Q: The target is a site-specific recombinase protein from Pseudomonadota: MFIRAYLRASTEDQFADRAKEMLEQFVQERGHKIATYYRENVSGTKLDRPELGRLLMDSHHNDILLVEQIDRLTRLSNSDWMTLKKQIDQHELRIVSLDVPTSWQALSDKDPSQSDPVTRAVITAINSMLIDLMAAMSHKDWLSRRQRQKQGIERAHALGK

The starting minibinder is: SRERRRQRRRRELLRLYRSGSISEYHYRVLLLLNDVFYDNLDDIARLMGAFVERNDDDDDDDDFDYDDEDDREALIDYIMDFFEAFMDRLIRQQ

Backbone model:
């Protein structure tokens, strides 16, 4: 298992240096070491990310894609996110993000061959679901549902509830 | 309602296993996933609420407030509906 840190900055090189230090401290506190850093300075809305592509090409089964914030990966359009997610899934990468604490459990596995296969599958599924949920919540589905709920609440309040 | 959804899915998974529609391995994974999700739903809702609040702009229209019961209930309902669709896809792919 190799931990591969992805560092993306759009305009500020200072963010990349601070993010690198944060990621190093985060894994060291949990008894791990970052194997490779992948650093690029591109817009978050572009699918063409050469360093992320190199990370995927370098990766092995159960390697970790480590980011400071999930939005380093999820500012893509829905179709571009689905393309990137398919590539991540094909490489069996586990996403760990400092702003998604449920993702941190991937760093608790010292030897994946000794972990219960059912438990591993569940953790993988939960993390996949949470990432997809964050992508969906920045799109129209959440906004549409929230608007309908607010209209229903306003009607209930008008009726004296 | 979350306990009703949880138990309904558990019964469906057992039926699929007994009919041979899913393997014992897939039944164990899906059953545990269902239980882990509902056991941690409040924590998941807190996480997603913080994500939504961080991404809210300072427009007057629609500040999400996790401490508002109506906002929290809407968020939890959305998360549960999302999870049910996610489970449906996993079952069909098996």
């Amino acid at each position: 298992m190799f931990i591969r840190a992805y560092l993306r900055a759009s305009t500020e090189d200072q963010f990349a240096d601070r993010a690198k230090e944060m990621l190093e401290q985060f894994v060291q506190e949990r008894g791990h070491k970052i194997a490779t850093y992948y650093r690029e300075n591109v817009s978050g809305t572009k699918l063409d990310r050469p360093e992320l592509g190199r990370l995927l090409m370098d990766s092995h089964h159960n390697d970790i894609l480590l980011v400071e914030q999930i939005d380093r990966l999820t500012r893509l359009s829905n179709s571009d996110w689905m393309t990137l997610k398919k590539q991540i899934d094909q490489h069996e990468l586990r996403i760990v993000s400092l702003d998604v604490p449920t993702s941190w459990q991937a760093l608790s596995d010292k030897d994946p061959s000794q972990s219960d296969p059912v438990t591993r599958a569940v953790i993988t599924a939960i993390n996949s679901m949470l990432i997809d949920l964050m992508a969906a919540m920045s799109h129209k589905d959440w906004l549409s549902r929230r608007q309908r709920q607010k209209q229903g609440i306003e009607r209930a309040h008008a009726l004296g509830k | 309602s979350r306990e009703r959804r949880r138990q309904r899915r558990r019964r469906e998974l057992l039926r699929l296993y007994r009919s041979g529609s899913i393997s014992e391995y897939h039944y164990r994974v899906l059953l545990l996933l269902n239980d882990v999700f509902y056991d941690n739903l409040d924590d998941i809702a807190r996480l997603m609420g913080a994500f939504v609040e961080r991404n809210d702009d300072d427009d007057d229209d629609d500040d999400f407030d996790y401490d508002d019961e109506d906002d929290r209930e809407a968020l939890i309902d959305y998360i549960m509906d999302f999870f049910e669709a996610f489970m449906d896809r996993l079952i069909r792919q098996q």

A: All structures and binding effects described here are predicted by computation, not measured in a laboratory.

Q: What does p.Ile44Leu + p.Arg54Met + p.Leu75Phe + p.Phe86Arg do to the binder?

A: Predicted binding is far weaker, so the starting design remains the parent, the best design so far. In it, Ile44 rests on target Leu130, Arg54 pairs with target Asp99, Leu75 meets target Met137 and Trp142, and Phe86 covers target Ala125 and Met129. The variant cannot be placed reliably. A charged arginine may suit that last, nonpolar patch poorly, but no mutation is isolated.

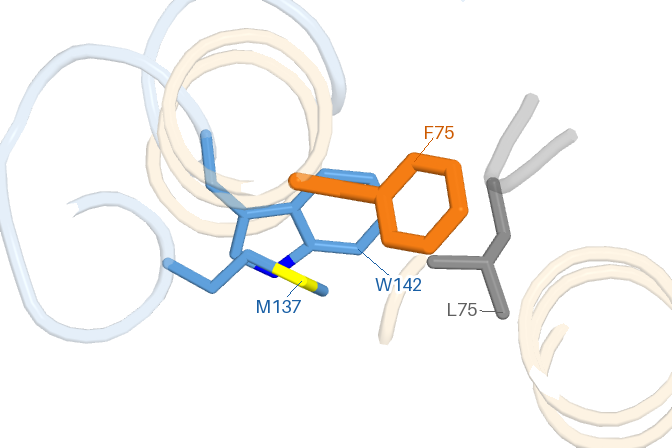
The p.Leu75Phe mutation is overlaid on the parent's pose, with the old side chain gray, the new one orange, and target Met137 and Trp142 blue. In every panel, a dashed line is a polar contact in that particular model; the text counts only contacts that most of the models share.

Q: What about p.Leu33Met?

A: It is predicted to be harmless but no help, and is not kept. Methionine lies against target Val122, Ala125 and Ile126 just as leucine does, suggesting that either hydrophobic chain fits there.

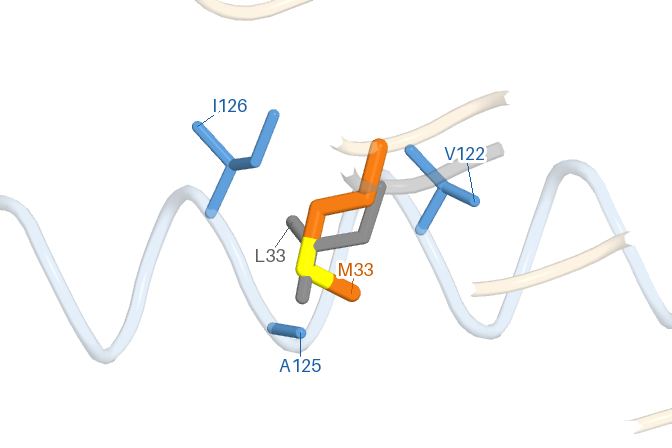
The p.Leu33Met mutation appears with target Val122, Ala125 and Ile126.

Q: How does p.Phe86Tyr fare?

A: Predicted affinity is about the same, and the parent stays. The ring still covers target Ala125 and Met129. Its new hydroxyl hydrogen-bonds to the Ala125 backbone, perhaps only repaying the cost of leaving water.

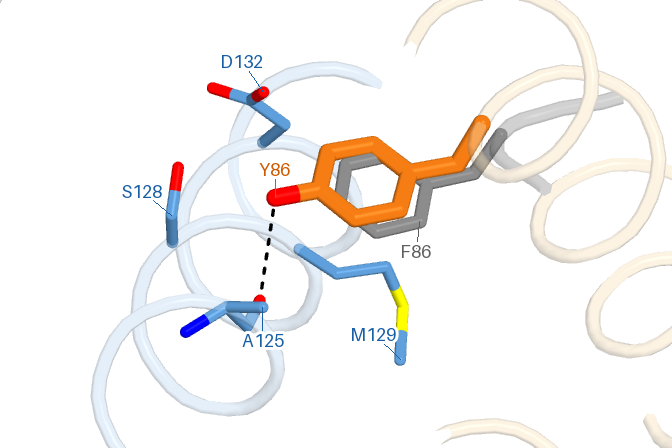
Target Ala125, Ser128, Met129 and Asp132 are drawn around p.Phe86Tyr.

Q: And p.Leu33Thr + p.Phe51Tyr + p.Asp70Phe + p.Phe86Tyr?

A: Predicted binding hardly changes, so none is carried forward. The smaller Thr33 keeps target Ile126 but loses Val122 and Ala125. Binder positions 51 and 70 still touch target Met134 and Ile153, respectively, while Tyr86 adds its backbone bond and a contact with target Ser128. Losses and gains may cancel.

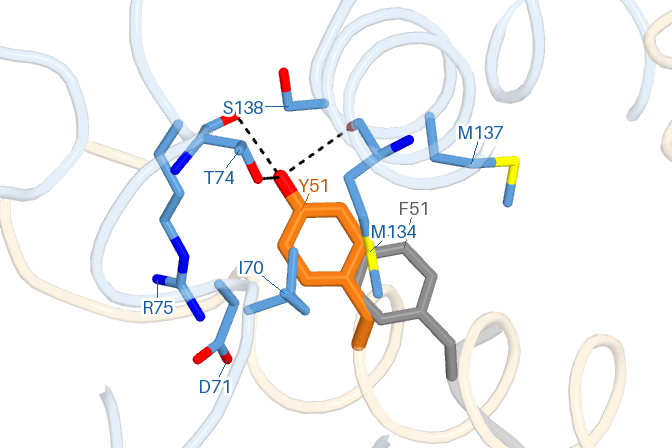
The p.Phe51Tyr mutation is shown with target residues including Met134, Met137 and Ser138.

Q: What comes of p.Phe51Gln + p.Asp63Thr + p.Phe64Tyr + p.Phe82Tyr?

A: Predicted binding is stronger, and this becomes the parent. Gln51, in the binder's second helix, keeps the contact with target Met134 and adds hydrogen bonds to its backbone and to target Ser138, which a phenyl ring cannot make. Binder loop positions 63 and 64 let go of target Arg146 and Trp142, and Tyr82 loses target Ala136. Elsewhere, binder Val52, Asp70 and Asp71 gain target Leu143, Arg146 and Lys150, respectively. The glutamine's bonds plausibly contribute, but the credit belongs to the set.

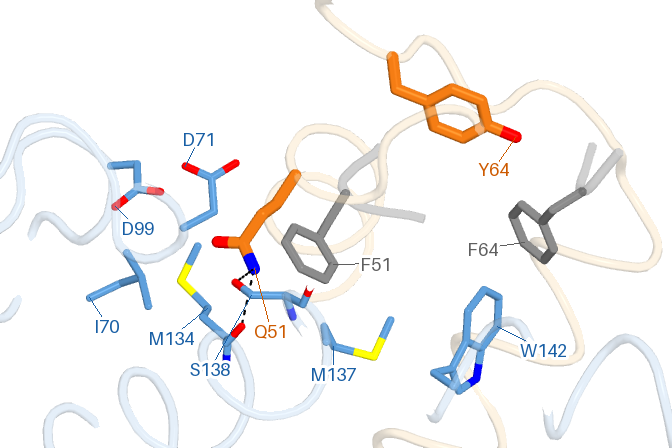
The view shows p.Phe51Gln + p.Phe64Tyr with target Met134, Ser138 and Trp142, among others.

Q: Does p.Asp59Glu change anything?

A: Predicted affinity stays level, and the parent is retained. This binder loop residue gives up a hydrogen bond to target Ser10 and only grazes target Lys140, so that bond seems dispensable here.

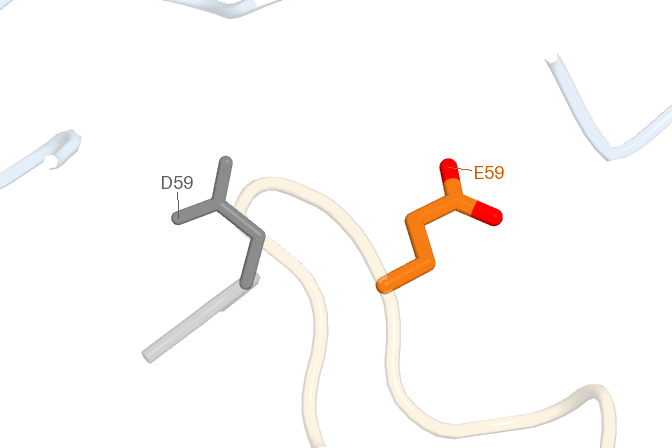
The p.Asp59Glu mutation is shown with the old binder laid onto the new pose.

Q: What happens with p.Val29Met + p.Met48Trp + p.Asp59Trp + p.Asp71Tyr?

A: The set is predicted to be very harmful and is dropped. The binder shifts: Met29 loses target Val118, Trp48 moves off target Leu133 toward Met137 and Ser138, and Trp59 trades target Ser10 for Arg75. Binder Asp71's salt bridges to target Arg146 and Lys150 disappear. Added bulk and lost charge pairing could both matter.

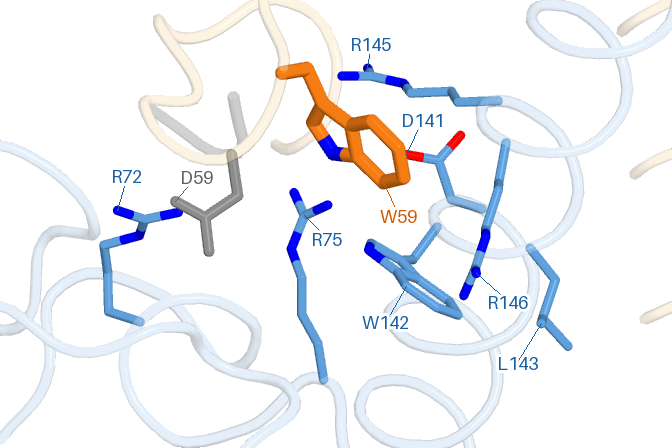
The p.Asp59Trp mutation appears with target residues including Arg72, Arg75 and Trp142.

Q: How about p.Gln51Phe + p.Glu53Arg + p.Asp56Gln + p.Phe86Tyr?

A: Predicted affinity is lower, so the parent stands. Phe51 touches target Ile70, Met134 and Ser138 but lacks glutamine's hydrogen bonds, a likely cost. Binder positions 53 and 56 have little or no target contact before or after, and Tyr86 repeats the backbone bond that makes no difference alone.

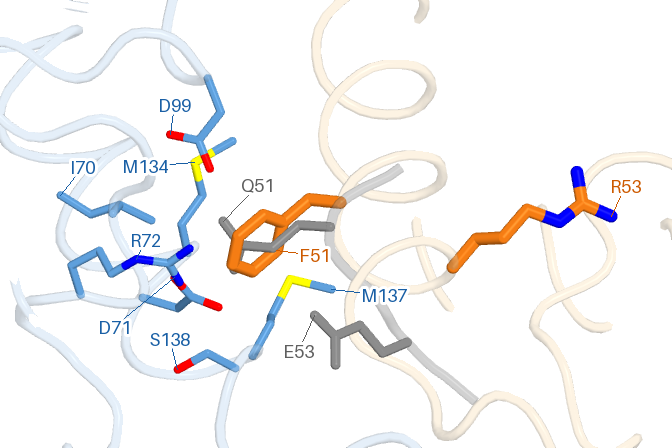
The view shows p.Gln51Phe + p.Glu53Arg with target residues including Ile70, Met134 and Ser138.

Q: What does the trial of p.Asp71Tyr + p.Tyr78Met + p.Ile79Tyr + p.Phe86Trp show?

A: Much weaker predicted binding rules it out. All four sit in the binder's third helix, where the parent's Asp71 pairs with target Arg146 and Lys150, Tyr78 and Ile79 share target Leu133, and Phe86 covers target Ala125 and Met129. Larger rings might crowd this face, but the variant has no dependable placement to confirm that.

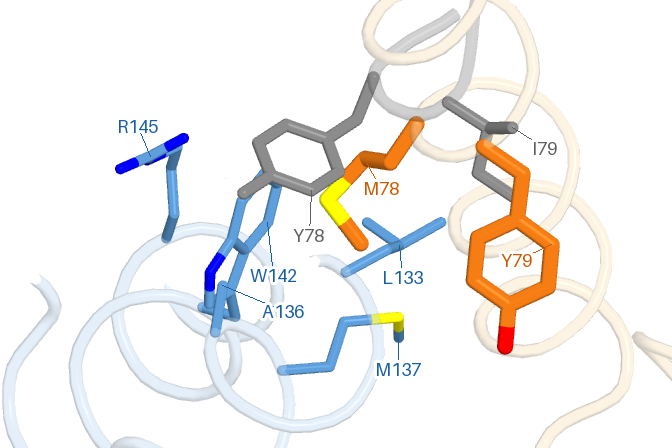
Target Leu133, Met137 and Trp142 are among the residues drawn with p.Tyr78Met + p.Ile79Tyr.

Q: And p.Phe37Leu + p.Asp60Met + p.Tyr78Met + p.Tyr82Lys?

A: Predicted affinity is far lower, and the set is discarded. Leu37 still reaches target Met129 and Met60 merely brushes target Arg145, but Met78 loses target Leu133 and Trp142, and Lys82 loses target Met129 and Asp132. The binder moves, possibly because two broad rings no longer cover this largely nonpolar surface.

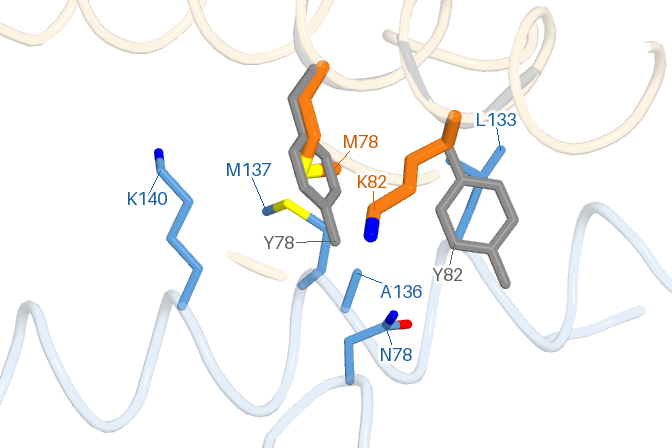
An overlay shows p.Tyr78Met + p.Tyr82Lys with target residues including Leu133, Ala136 and Met137.

Q: What is the effect of p.Val29Ile + p.Leu33Val + p.Glu53His + p.Tyr78Leu?

A: It is predicted to be very harmful, leaving the parent in place. There, Val29 and Leu33 cover the target patch from Val118 to Ile126, Tyr78 spans target Leu133, Met137 and Trp142, and Glu53 has no lasting partner. No trustworthy arrangement emerges for the variant, so the cause is unclear, though shape may matter as well as hydrophobicity.

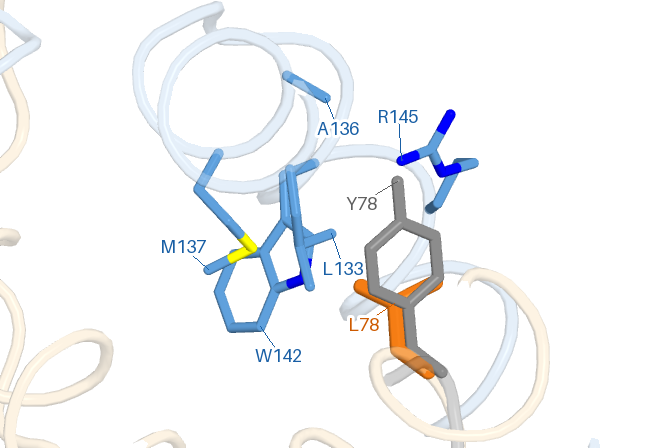
The p.Tyr78Leu mutation is drawn with target Leu133, Met137 and Trp142, among others.

Q: Where does p.Asp59Tyr lead?

A: Predicted binding is essentially unchanged, and it is not adopted. Tyr59 exchanges the bond to target Ser10 for packing against target Arg75 and Lys140. Binder Asp56 gains salt bridges to target Arg72 and Arg75 but approaches the like-charged target Asp71, which may offset them.

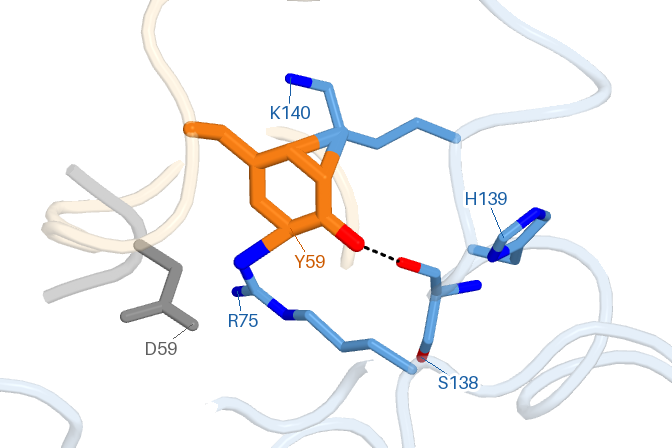
An overlay shows p.Asp59Tyr with target Arg75, Ser138, His139 and Lys140.

Q: What does p.Glu53Arg do alone?

A: Predicted affinity is higher, making this the new parent. Neither side chain holds a steady contact with the target, so direct contacts do not explain the gain. Elsewhere, binder Tyr64 gains target Lys140 and Ser144, and binder Asp65 makes a backbone hydrogen bond to target Gln147, while some helix packing is lost. The charge reversal may reposition the acidic loop that follows.

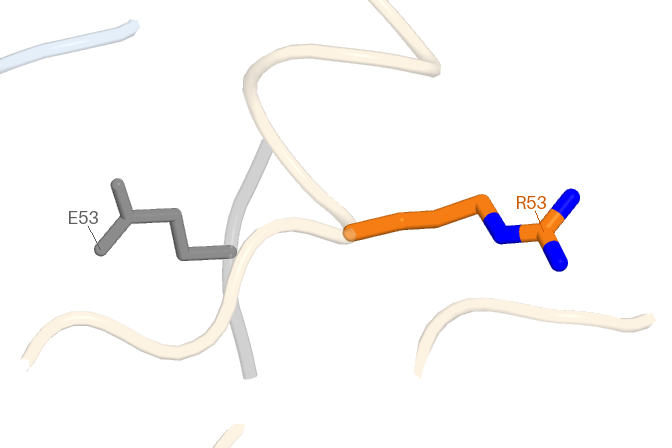
The p.Glu53Arg mutation is shown with the old binder laid onto the new pose.

Q: And p.Asp56His?

A: It is predicted to be harmful and is not kept. Neither residue at this loop position steadily touches the target, yet binder Tyr64 loses target Lys140 and Ser144. An indirect change in the loop may outweigh gains such as a salt bridge from binder Arg54 to target Asp99.

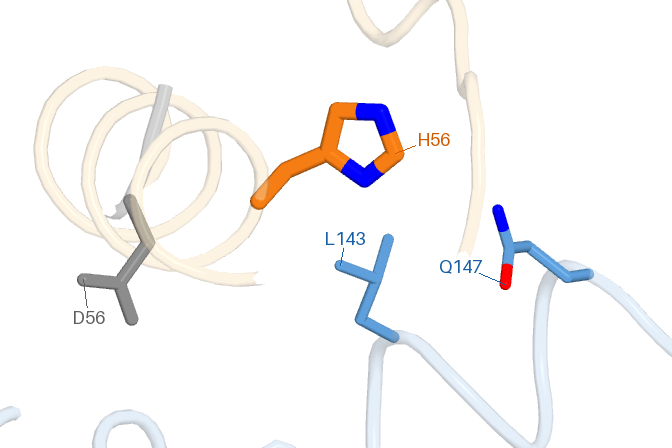
Target Leu143 and Gln147 accompany an overlay of p.Asp56His.

Q: How does p.Tyr25Leu + p.Gln51Trp + p.Ala74Glu + p.Tyr78Met turn out?

A: Predicted binding is much weaker, so the parent stays. Leu25 scarcely reaches target Val118, Glu74 loses target Arg146, and Met78 loses target Trp142. Trp51 spreads across more surface and bonds to target Asp99, but forfeits glutamine's hydrogen bonds. The binder shifts, suggesting that the new shapes fit the original arrangement poorly.

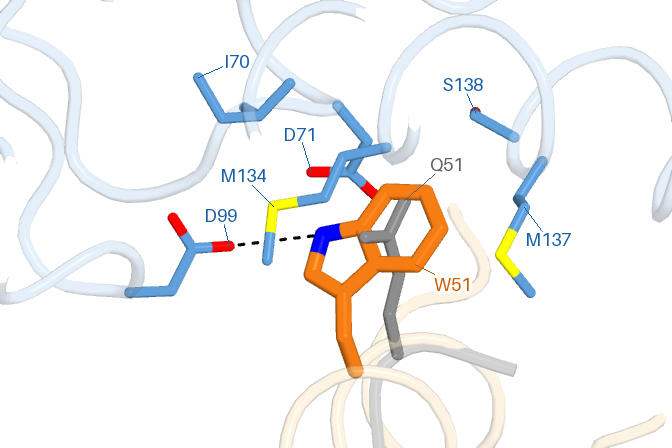
The p.Gln51Trp mutation appears with target residues including Asp99, Met134 and Ser138.

Q: What about p.Tyr64Phe?

A: Removing the hydroxyl lowers predicted affinity, so tyrosine stays. The ring leaves target Lys140, Leu143 and Ser144 for Trp142, which binder Tyr66 stops touching. Backbone bonds to target Gln147 and Arg146 also go. The more polar ring may help keep the loop in place.

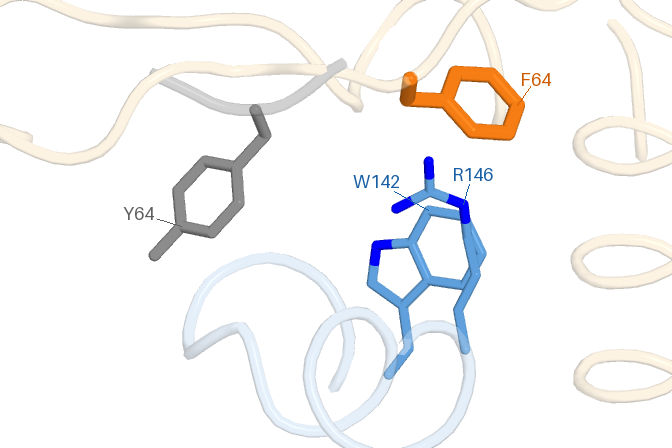
An overlay shows p.Tyr64Phe with target Trp142 and Arg146.

Q: What follows from p.Leu33Lys + p.Ile44Ala + p.Arg54His + p.Tyr66Glu?

A: Predicted affinity is far lower, and none is retained. Lys33 brings a charge beside the nonpolar target Val122 and Ile126, Ala44 no longer reaches target Leu130, and Glu66 loses target Trp142. His54 gives up only glancing contacts. The binder slides, plausibly because several hydrophobic supports go at once.

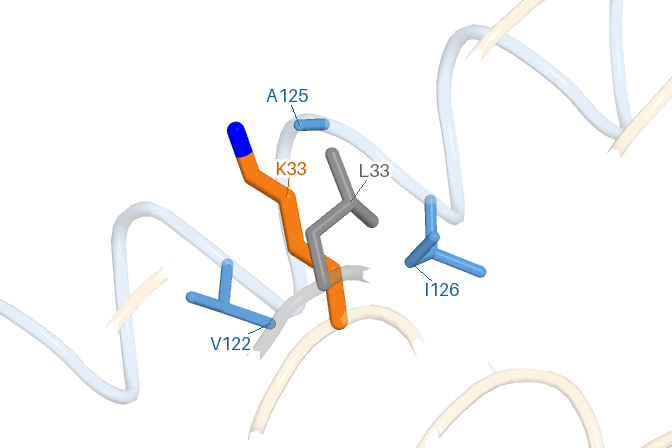
Target Val122, Ala125 and Ile126 are drawn with p.Leu33Lys.

Q: And p.Gln51Trp + p.Val52Gly + p.Asp58Arg + p.Asp65Trp?

A: Predicted binding is weaker, and the parent holds. Trp51 packs widely but without glutamine's hydrogen bonds, and Gly52 loses target Met137 and Leu143. Arg58 forfeits salt bridges to target Arg8 and Arg72, while Trp65 trades bonds to target Gln147 and Lys150 for packing on Trp142 and Leu143. The extra aromatic contact apparently cannot make up for these losses.

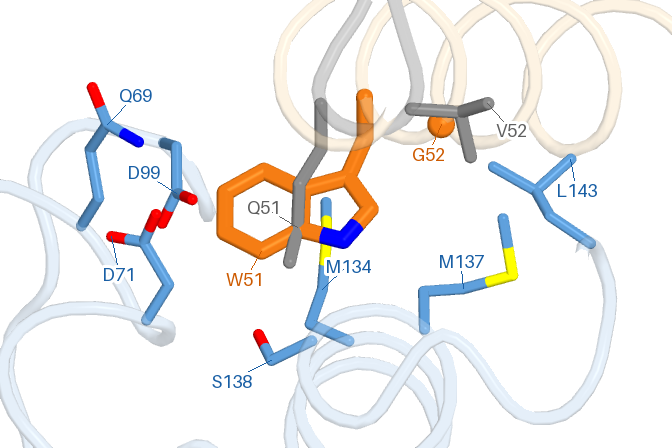
The view shows p.Gln51Trp + p.Val52Gly with target residues including Met134, Met137 and Leu143.

Q: Which design is best overall?

A: The one carrying p.Phe51Gln + p.Glu53Arg + p.Asp63Thr + p.Phe64Tyr + p.Phe82Tyr, with a confidently modelled interface and far stronger predicted binding than the start. Its sequence is: SRERRRQRRRRELLRLYRSGSISEYHYRVLLLLNDVFYDNLDDIARLMGAQVRRNDDDDDDDTYDYDDEDDREALIDYIMDYFEAFMDRLIRQQ

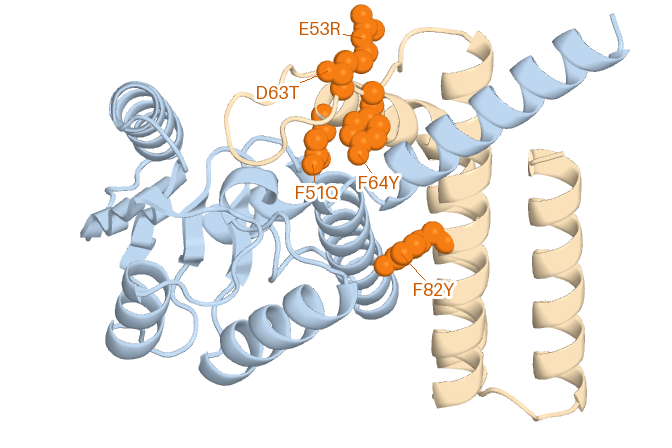
The whole final complex shows the target in pale blue, the binder in pale orange, and side chains that differ from the start as orange spheres.

Q: What does this target want from a binder?

A: The predictions favor a hydrophobic face along the target stretch from Val118 to Trp142. Binder Tyr25, Val29, Leu32, Leu33, Val36, Phe37, Ile44, Met48 and Val52 supply it from one helix, and Leu75, Tyr78, Tyr82, Phe83 and Phe86 from the next. Methionine at 33 and tyrosine at 86 are tolerated.

Around that face, they favor a hydrogen-bonding glutamine at binder position 51, arginine at 53 and tyrosine at 64, though only the last two are supported by single mutations. Acidic side chains suit the target's basic patches: binder Asp58 and Asp59 meet target Arg8, Arg72 and Arg75, while binder Asp65 and Asp71 engage the patch around target Arg146 and Lys150. Binder Asp56 is preferred to histidine, apparently indirectly.

The predictions disfavor sets that replace binder Tyr78, put charges on the nonpolar face, or swap Gln51 or the salt-bridging Asp65 or Asp71 for bulky rings. Those warnings all come from combined mutations, so each residue's share remains uncertain.